Student: The target is 1,4-alpha-glucan branching enzyme, with this sequence: MTSKTTRDHDTIRNWAEARGGRPSRVQGDRDGGLLRLDFGEPEEALEEIGWDEFFRIFDDRGLEFIYQDHLASGEESRFNRFVRTD

The starting nanobody is: QVQLQESGGGLVQPGGSLRLSCAASGDISGLYEVGWYRQSPGKQRELVATIDFDGETDHVYSVKGRFTISRENAKNAWYLQMNSLKPEDTGVYYCHATNFLNRHSWGQGTQVTVSS

Here is the predicted structure of the unmutated complex.
């Protein structure tokens, strides 16, 4: 159960892209700005955006990224969260 | 493999309340996020709210302050409390779960109709 925390854009992008993750936001949430990473087949509830826009929202919302590199089994983990910092 | 079953939908007047329930069975040990989605006729399925394994929640703006997602760990159940319902909340509500390997599971849906 080893998770890490970062605000570094390159760390987030590299972690996501290594796992096939695409920068996205929740589709149709006009004022929400909820960010997600989309893996595998595109999800209809998510809208892919560019990394520049993704990190603009990330910074504007005061978010940090919590993530895990590997499961206990050694498999790559796709666990990730975006949380607001106070 | 996770099986999800929704309940609690129905017909309600504007301003009313409903509580949806989602019961999970099967291999639930790897779930990292459960959410509620909804779909109105002719529209895409949209996210409503999520709760993760740590209990952190997200709600889309249109329901914030009116809907509350929660879970009951002892029963492997998740709830969506819907207050101050509006006609635009009408749709089929789906329970959704994602595990740590990004495998997705969906329930069959429960109809919510808000009509005067």

Tutor: Every effect here comes from comparing computer-predicted interfaces, so neither the structures nor the outcomes are measured.

Student: The first trial is Y32L, numbering sequentially along each chain. What does it do?

Tutor: It is predicted to impair binding. The binder's Tyr32, in CDR1, rests against the target's Phe79. With leucine, the nanobody cannot be placed with confidence, so there are no new contacts to explain why. The starting design remains the template, the best so far, on which the next change is made.

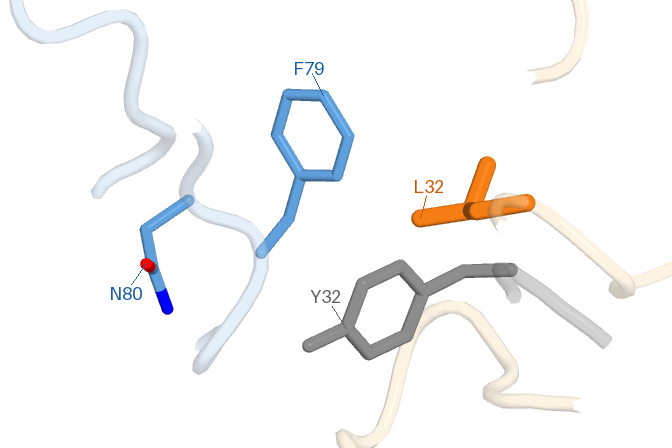
Y32L near the target's Phe79 and Asn80, with the old side chain gray, the new one orange and target residues blue. Each close-up shows one of several predicted models, with close polar atoms joined by dashes; some don't hold up in repeat predictions, and the text doesn't count them.

Student: What about D58G, in CDR2?

Tutor: That change is predicted to be harmful. The binder's Asp58 lies against the target's Leu34 and forms a salt bridge with its Arg36. Glycine has no side chain to do either job, which may be why no reliable pose emerges.

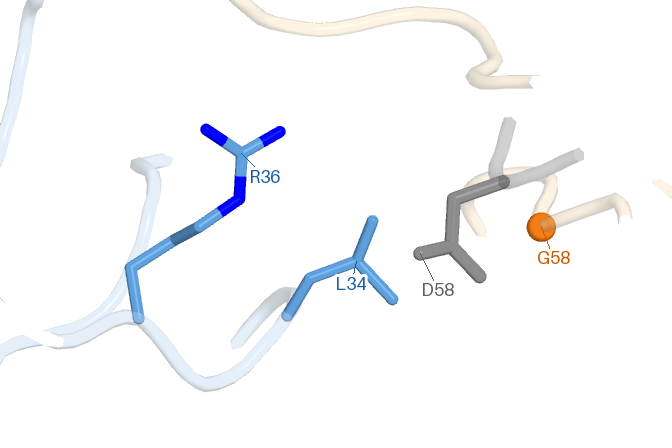
D58G beside the target's Leu34 and Arg36.

Student: How does N102S fare in CDR3?

Tutor: It is predicted to impair binding. The binder's Asn102 fits against the target's Phe39 and Arg78, whereas the serine version has no dependable placement. Perhaps serine is too short to reach both loop residues.

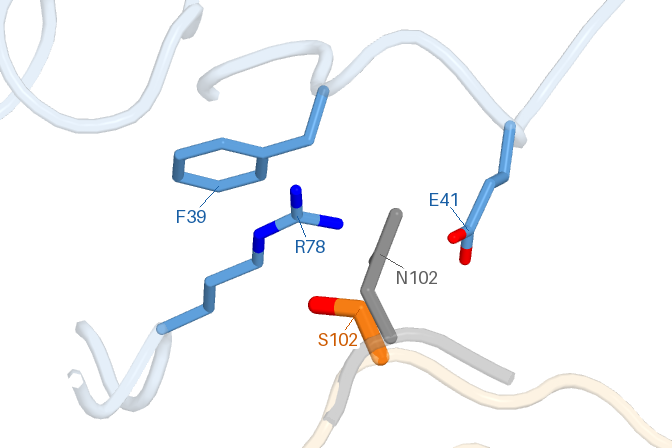
N102S with the target's Phe39, Glu41 and Arg78.

Student: And H104N, in the same loop?

Tutor: This is predicted to be harmful, so the template stays. The binder's His104 only grazes the target's Glu43, and with asparagine the complex is uncertain. So faint a contact does little to explain the result.

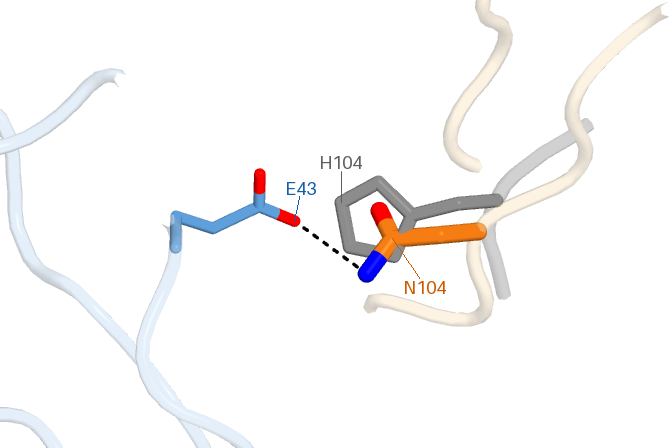
H104N near the target's Glu43.

Student: E56R reverses a charge in CDR2. What happens?

Tutor: It is predicted to improve binding, and it enters the template. The binder's Glu56 lies against the target's Arg81, while Arg56 leans on nearby Val83, also a target strand residue. The binder's Phe53 and Phe100 gain contact with the target's Met1 as well. Arginine's long hydrocarbon stem may suit valine and let the loops settle more closely.

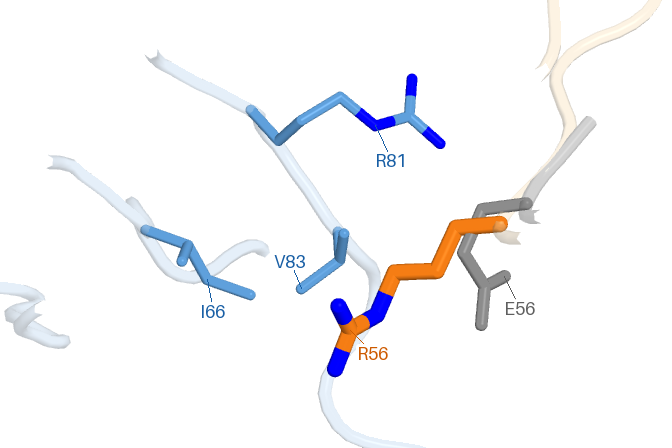
E56R among the target's Ile66, Arg81 and Val83.

Student: What if that position then changes again, with R56I?

Tutor: Isoleucine is predicted to be harmful. Arg56's contact with the target's Val83 gives way to a complex with no trustworthy arrangement. Being hydrophobic is apparently not enough, and reach or flexibility may matter. The template keeps Arg56.

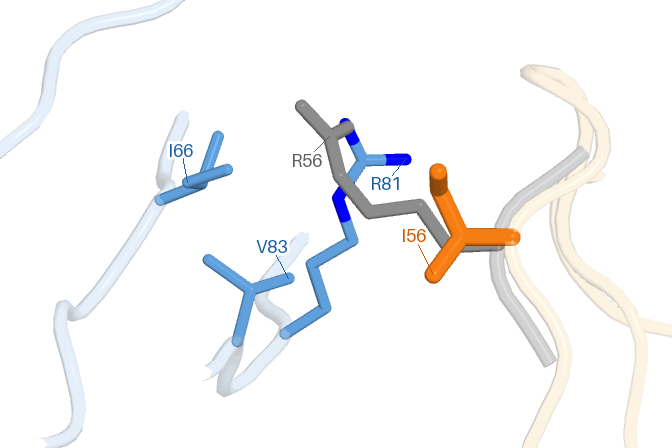
R56I with the target's Ile66, Arg81 and Val83.

Student: What does D52N do, also in CDR2?

Tutor: It is predicted to impair binding severely. The binder's Asp52 sits against the target's Arg81 and makes a salt bridge with it. Asparagine is similar in size but neutral, and it yields no convincing pose, which suggests that the charge matters.

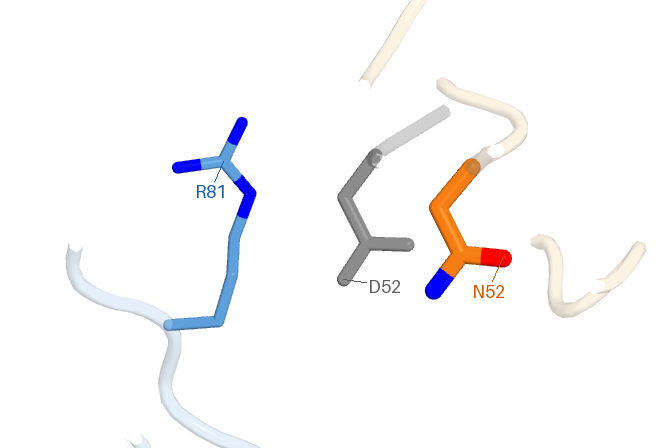
D52N beside the target's Arg81.

Student: Back in CDR1, how does Y32I compare with the template?

Tutor: It is predicted to be harmful. Tyrosine's contact with the target's Phe79 is replaced by an uncertain placement, as with leucine. Neither branched hydrocarbon seems to suit this spot, though the contacts do not say why.

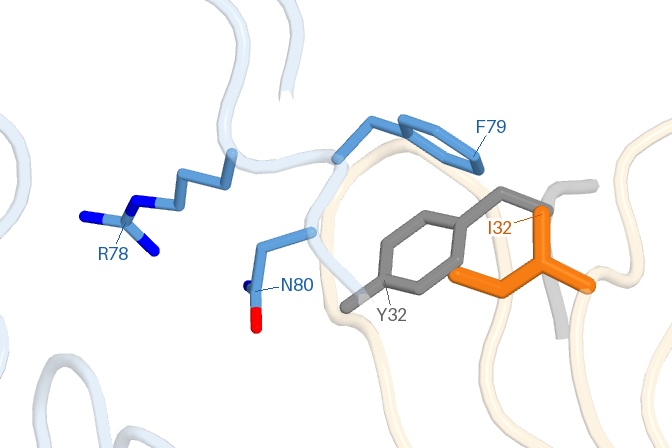
Y32I near the target's Arg78, Phe79 and Asn80.

Student: The next trial is H104R. How does it go?

Tutor: This change is predicted to be helpful. Where histidine merely brushes the target's Glu43, the binder's Arg104 forms a salt bridge with it. A longer, reliably positive side chain plausibly suits that acidic loop. An unfavorable closeness between the binder's Lys64 and the target's Arg84, both positive, also disappears. The template now carries E56R and H104R.

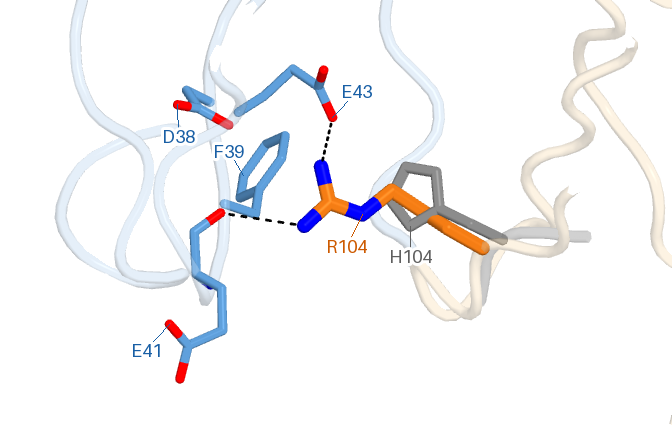
H104R with the target's Asp38, Phe39, Glu41 and Glu43.

Student: And D52E on that template?

Tutor: It is predicted to be very harmful. Glutamate keeps the charge that the binder's Asp52 offers the target's Arg81, yet no reliable complex results. Together with D52N, this suggests that the salt bridge needs both a negative charge and aspartate's shorter length.

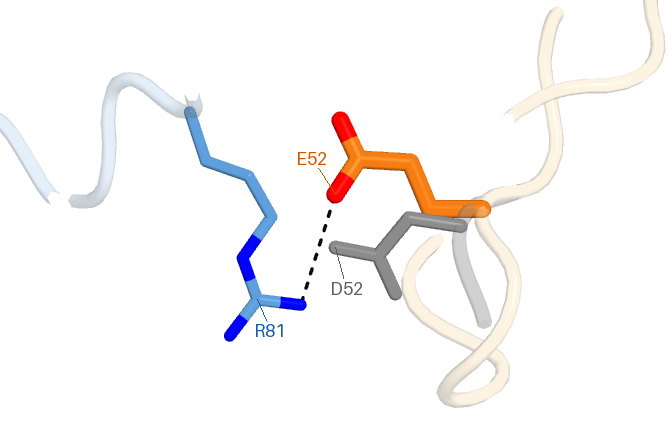
D52E next to the target's Arg81.

Student: What comes of F100I, in CDR3?

Tutor: It is predicted to impair binding greatly. The binder's Phe100 nestles against the target's Met1, Leu71 and Phe79, and shares a backbone-to-backbone hydrogen bond with its Arg78. Isoleucine only skims Met1 and Phe79. The binder's Phe53 also loses the target's Met1, and its Leu101 loses the target's Glu75. The broad ring probably fills this hydrophobic patch and steadies its neighbors.

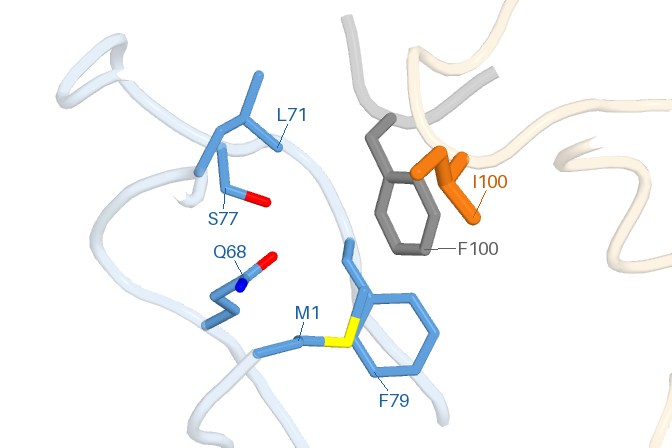
F100I among the target's Met1, Gln68, Leu71, Ser77 and Phe79.

Student: How about Y32K?

Tutor: Lysine is predicted to be very harmful, more so than leucine or isoleucine. The template's Tyr32 meets the target's Phe79, but this version cannot be positioned reliably. A positive charge may be unwelcome near the target's Arg78 and Arg81, though no modelled contact confirms that.

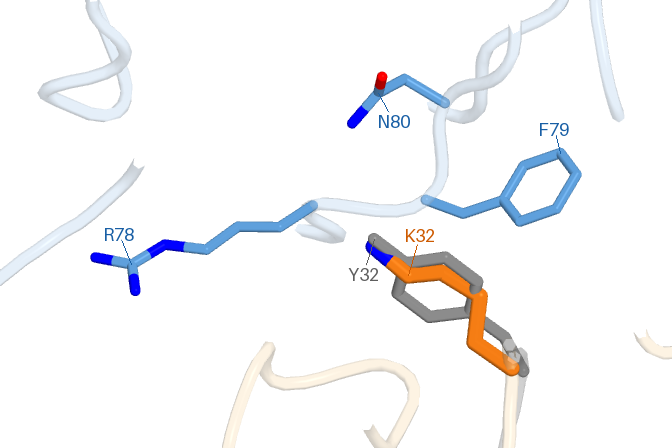
Y32K beside the target's Arg78, Phe79 and Asn80.

Student: What is the effect of L101F, in CDR3?

Tutor: The change is predicted to impair binding sharply. The binder's Leu101 touches the target's Leu71 and Glu75, while phenylalanine keeps only Leu71. The backbone hydrogen bond between the binder's Phe100 and the target's Arg78 is lost too, so the larger ring may push the loop out of position.

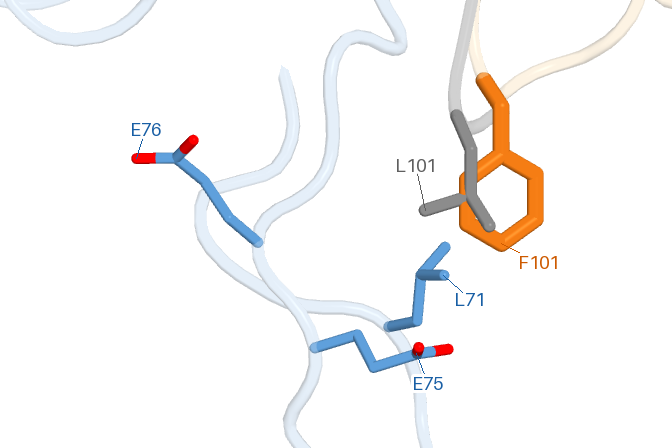
L101F with the target's Leu71, Glu75 and Glu76.

Student: And Y32S?

Tutor: Serine is predicted to improve binding, and Y32S joins E56R and H104R in the template. The binder's Ser32 contacts the target's Phe79 as tyrosine does, so the contacts leave the gain unexplained. Both have a hydroxyl that leucine, isoleucine and lysine lack, but at very different distances from the backbone. A small polar residue may simply fit more easily.

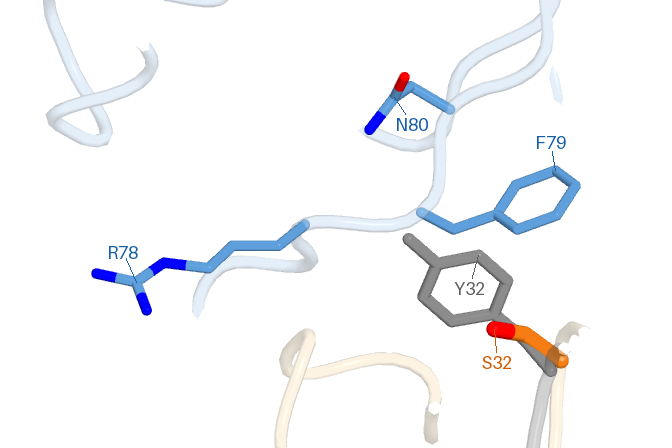
Y32S near the target's Arg78, Phe79 and Asn80.

Student: What does F53L do in CDR2?

Tutor: It is predicted to be harmless, with no real gain, so the template keeps Phe53. That ring lies against the target's Met1 and Phe79, whereas leucine just grazes its Arg81. The binder's Arg104 loses its salt bridge to the target's Glu43, while the binder's Glu33 gains one to the target's Arg36. These shifts may roughly cancel.

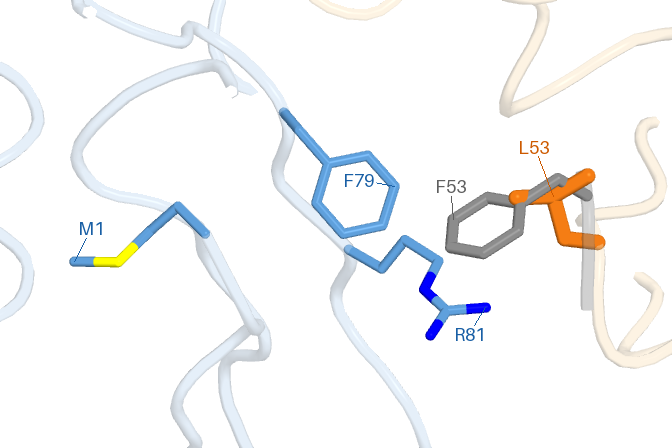
F53L with the target's Met1, Phe79 and Arg81.

Student: How does T57S turn out, further along that loop?

Tutor: This change is predicted to be harmful, and the template keeps threonine. The binder's Thr57 lightly touches the target's Arg81, while serine makes no lasting contact with the target. A salt bridge appears between the binder's Glu33 and the target's Arg36 but evidently does not compensate. Threonine's extra methyl group may help shape the loop, though the contacts explain little.

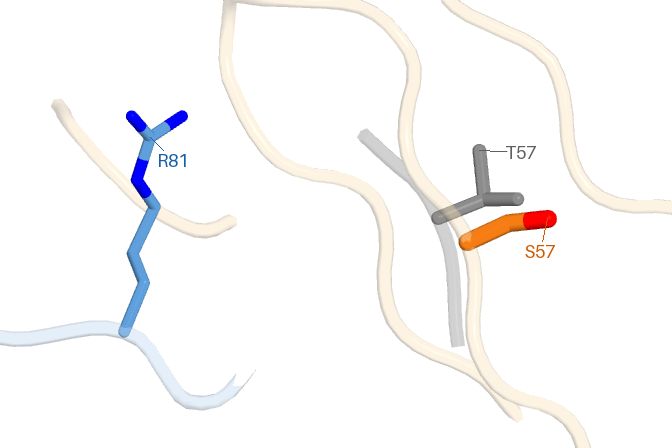
T57S near the target's Arg81.

Student: And F53V?

Tutor: Binding is predicted to stay about the same, and the change is not carried forward. Valine keeps phenylalanine's contacts with the target's Met1 and Phe79, so a ring seems dispensable here. The binder also gains a salt bridge from Glu33 to the target's Arg36 and a backbone hydrogen bond between Leu101 and the target's Arg78, without a net benefit.

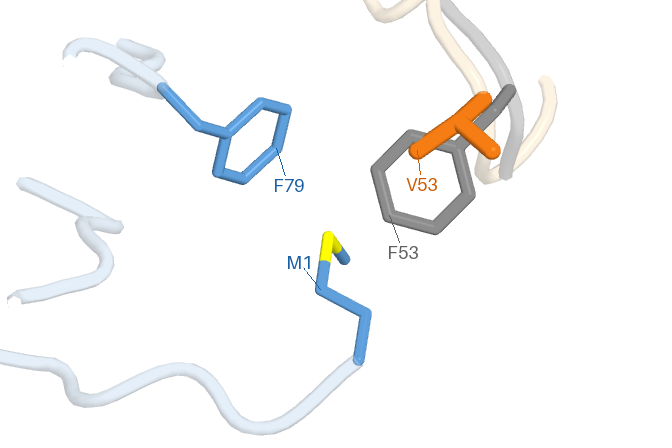
F53V beside the target's Met1 and Phe79.

Student: Which design is best overall?

Tutor: It is the template carrying Y32S, E56R and H104R: QVQLQESGGGLVQPGGSLRLSCAASGDISGLSEVGWYRQSPGKQRELVATIDFDGRTDHVYSVKGRFTISRENAKNAWYLQMNSLKPEDTGVYYCHATNFLNRRSWGQGTQVTVSS

Together these changes are predicted to improve binding greatly over the start, although confidence in the modelled interface is only moderate.

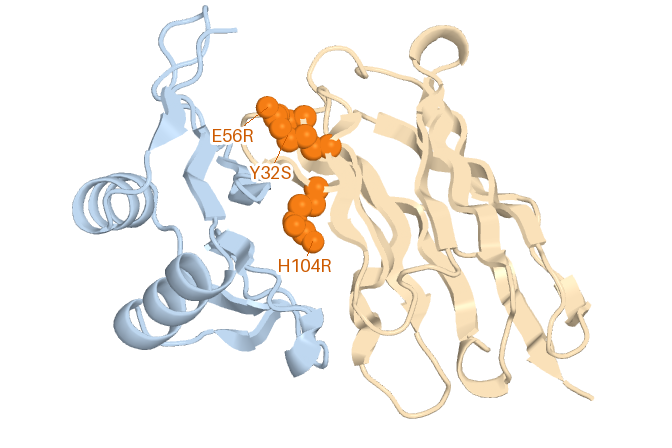
The whole final complex, with the target pale blue, the binder pale orange and the side chains that differ from the start as orange spheres.

Student: So what does this target want from a binder?

Tutor: The predictions favor charges that complement the target's own. The binder's Asp52 and Asp58 face the target's Arg81 and Arg36, and position 52 appears to need a side chain that is both short and negative. Arginine is favored at binder position 104, opposite the target's Glu43, and at 56, where it reaches the target's Val83.

They also favor a close fit in CDR3: the binder's aromatic Phe100 on the target's Met1, Leu71 and Phe79, leucine next to it at 101, and asparagine at 102 against the target's Phe39 and Arg78. Small, polar serine does best at binder position 32, while 53 tolerates smaller hydrophobic residues. The binder's framework adds contacts through residues such as Arg45, Leu47 and Tyr61, but no trial tests them.

The changes predicted to be most harmful are neutralizing or lengthening the binder's Asp52, removing the ring at 100, adding one at 101 and putting lysine at 32. The predictions also argue against branched hydrocarbons at 32 or 56, and against shorter side chains at 57, 58, 102 and 104.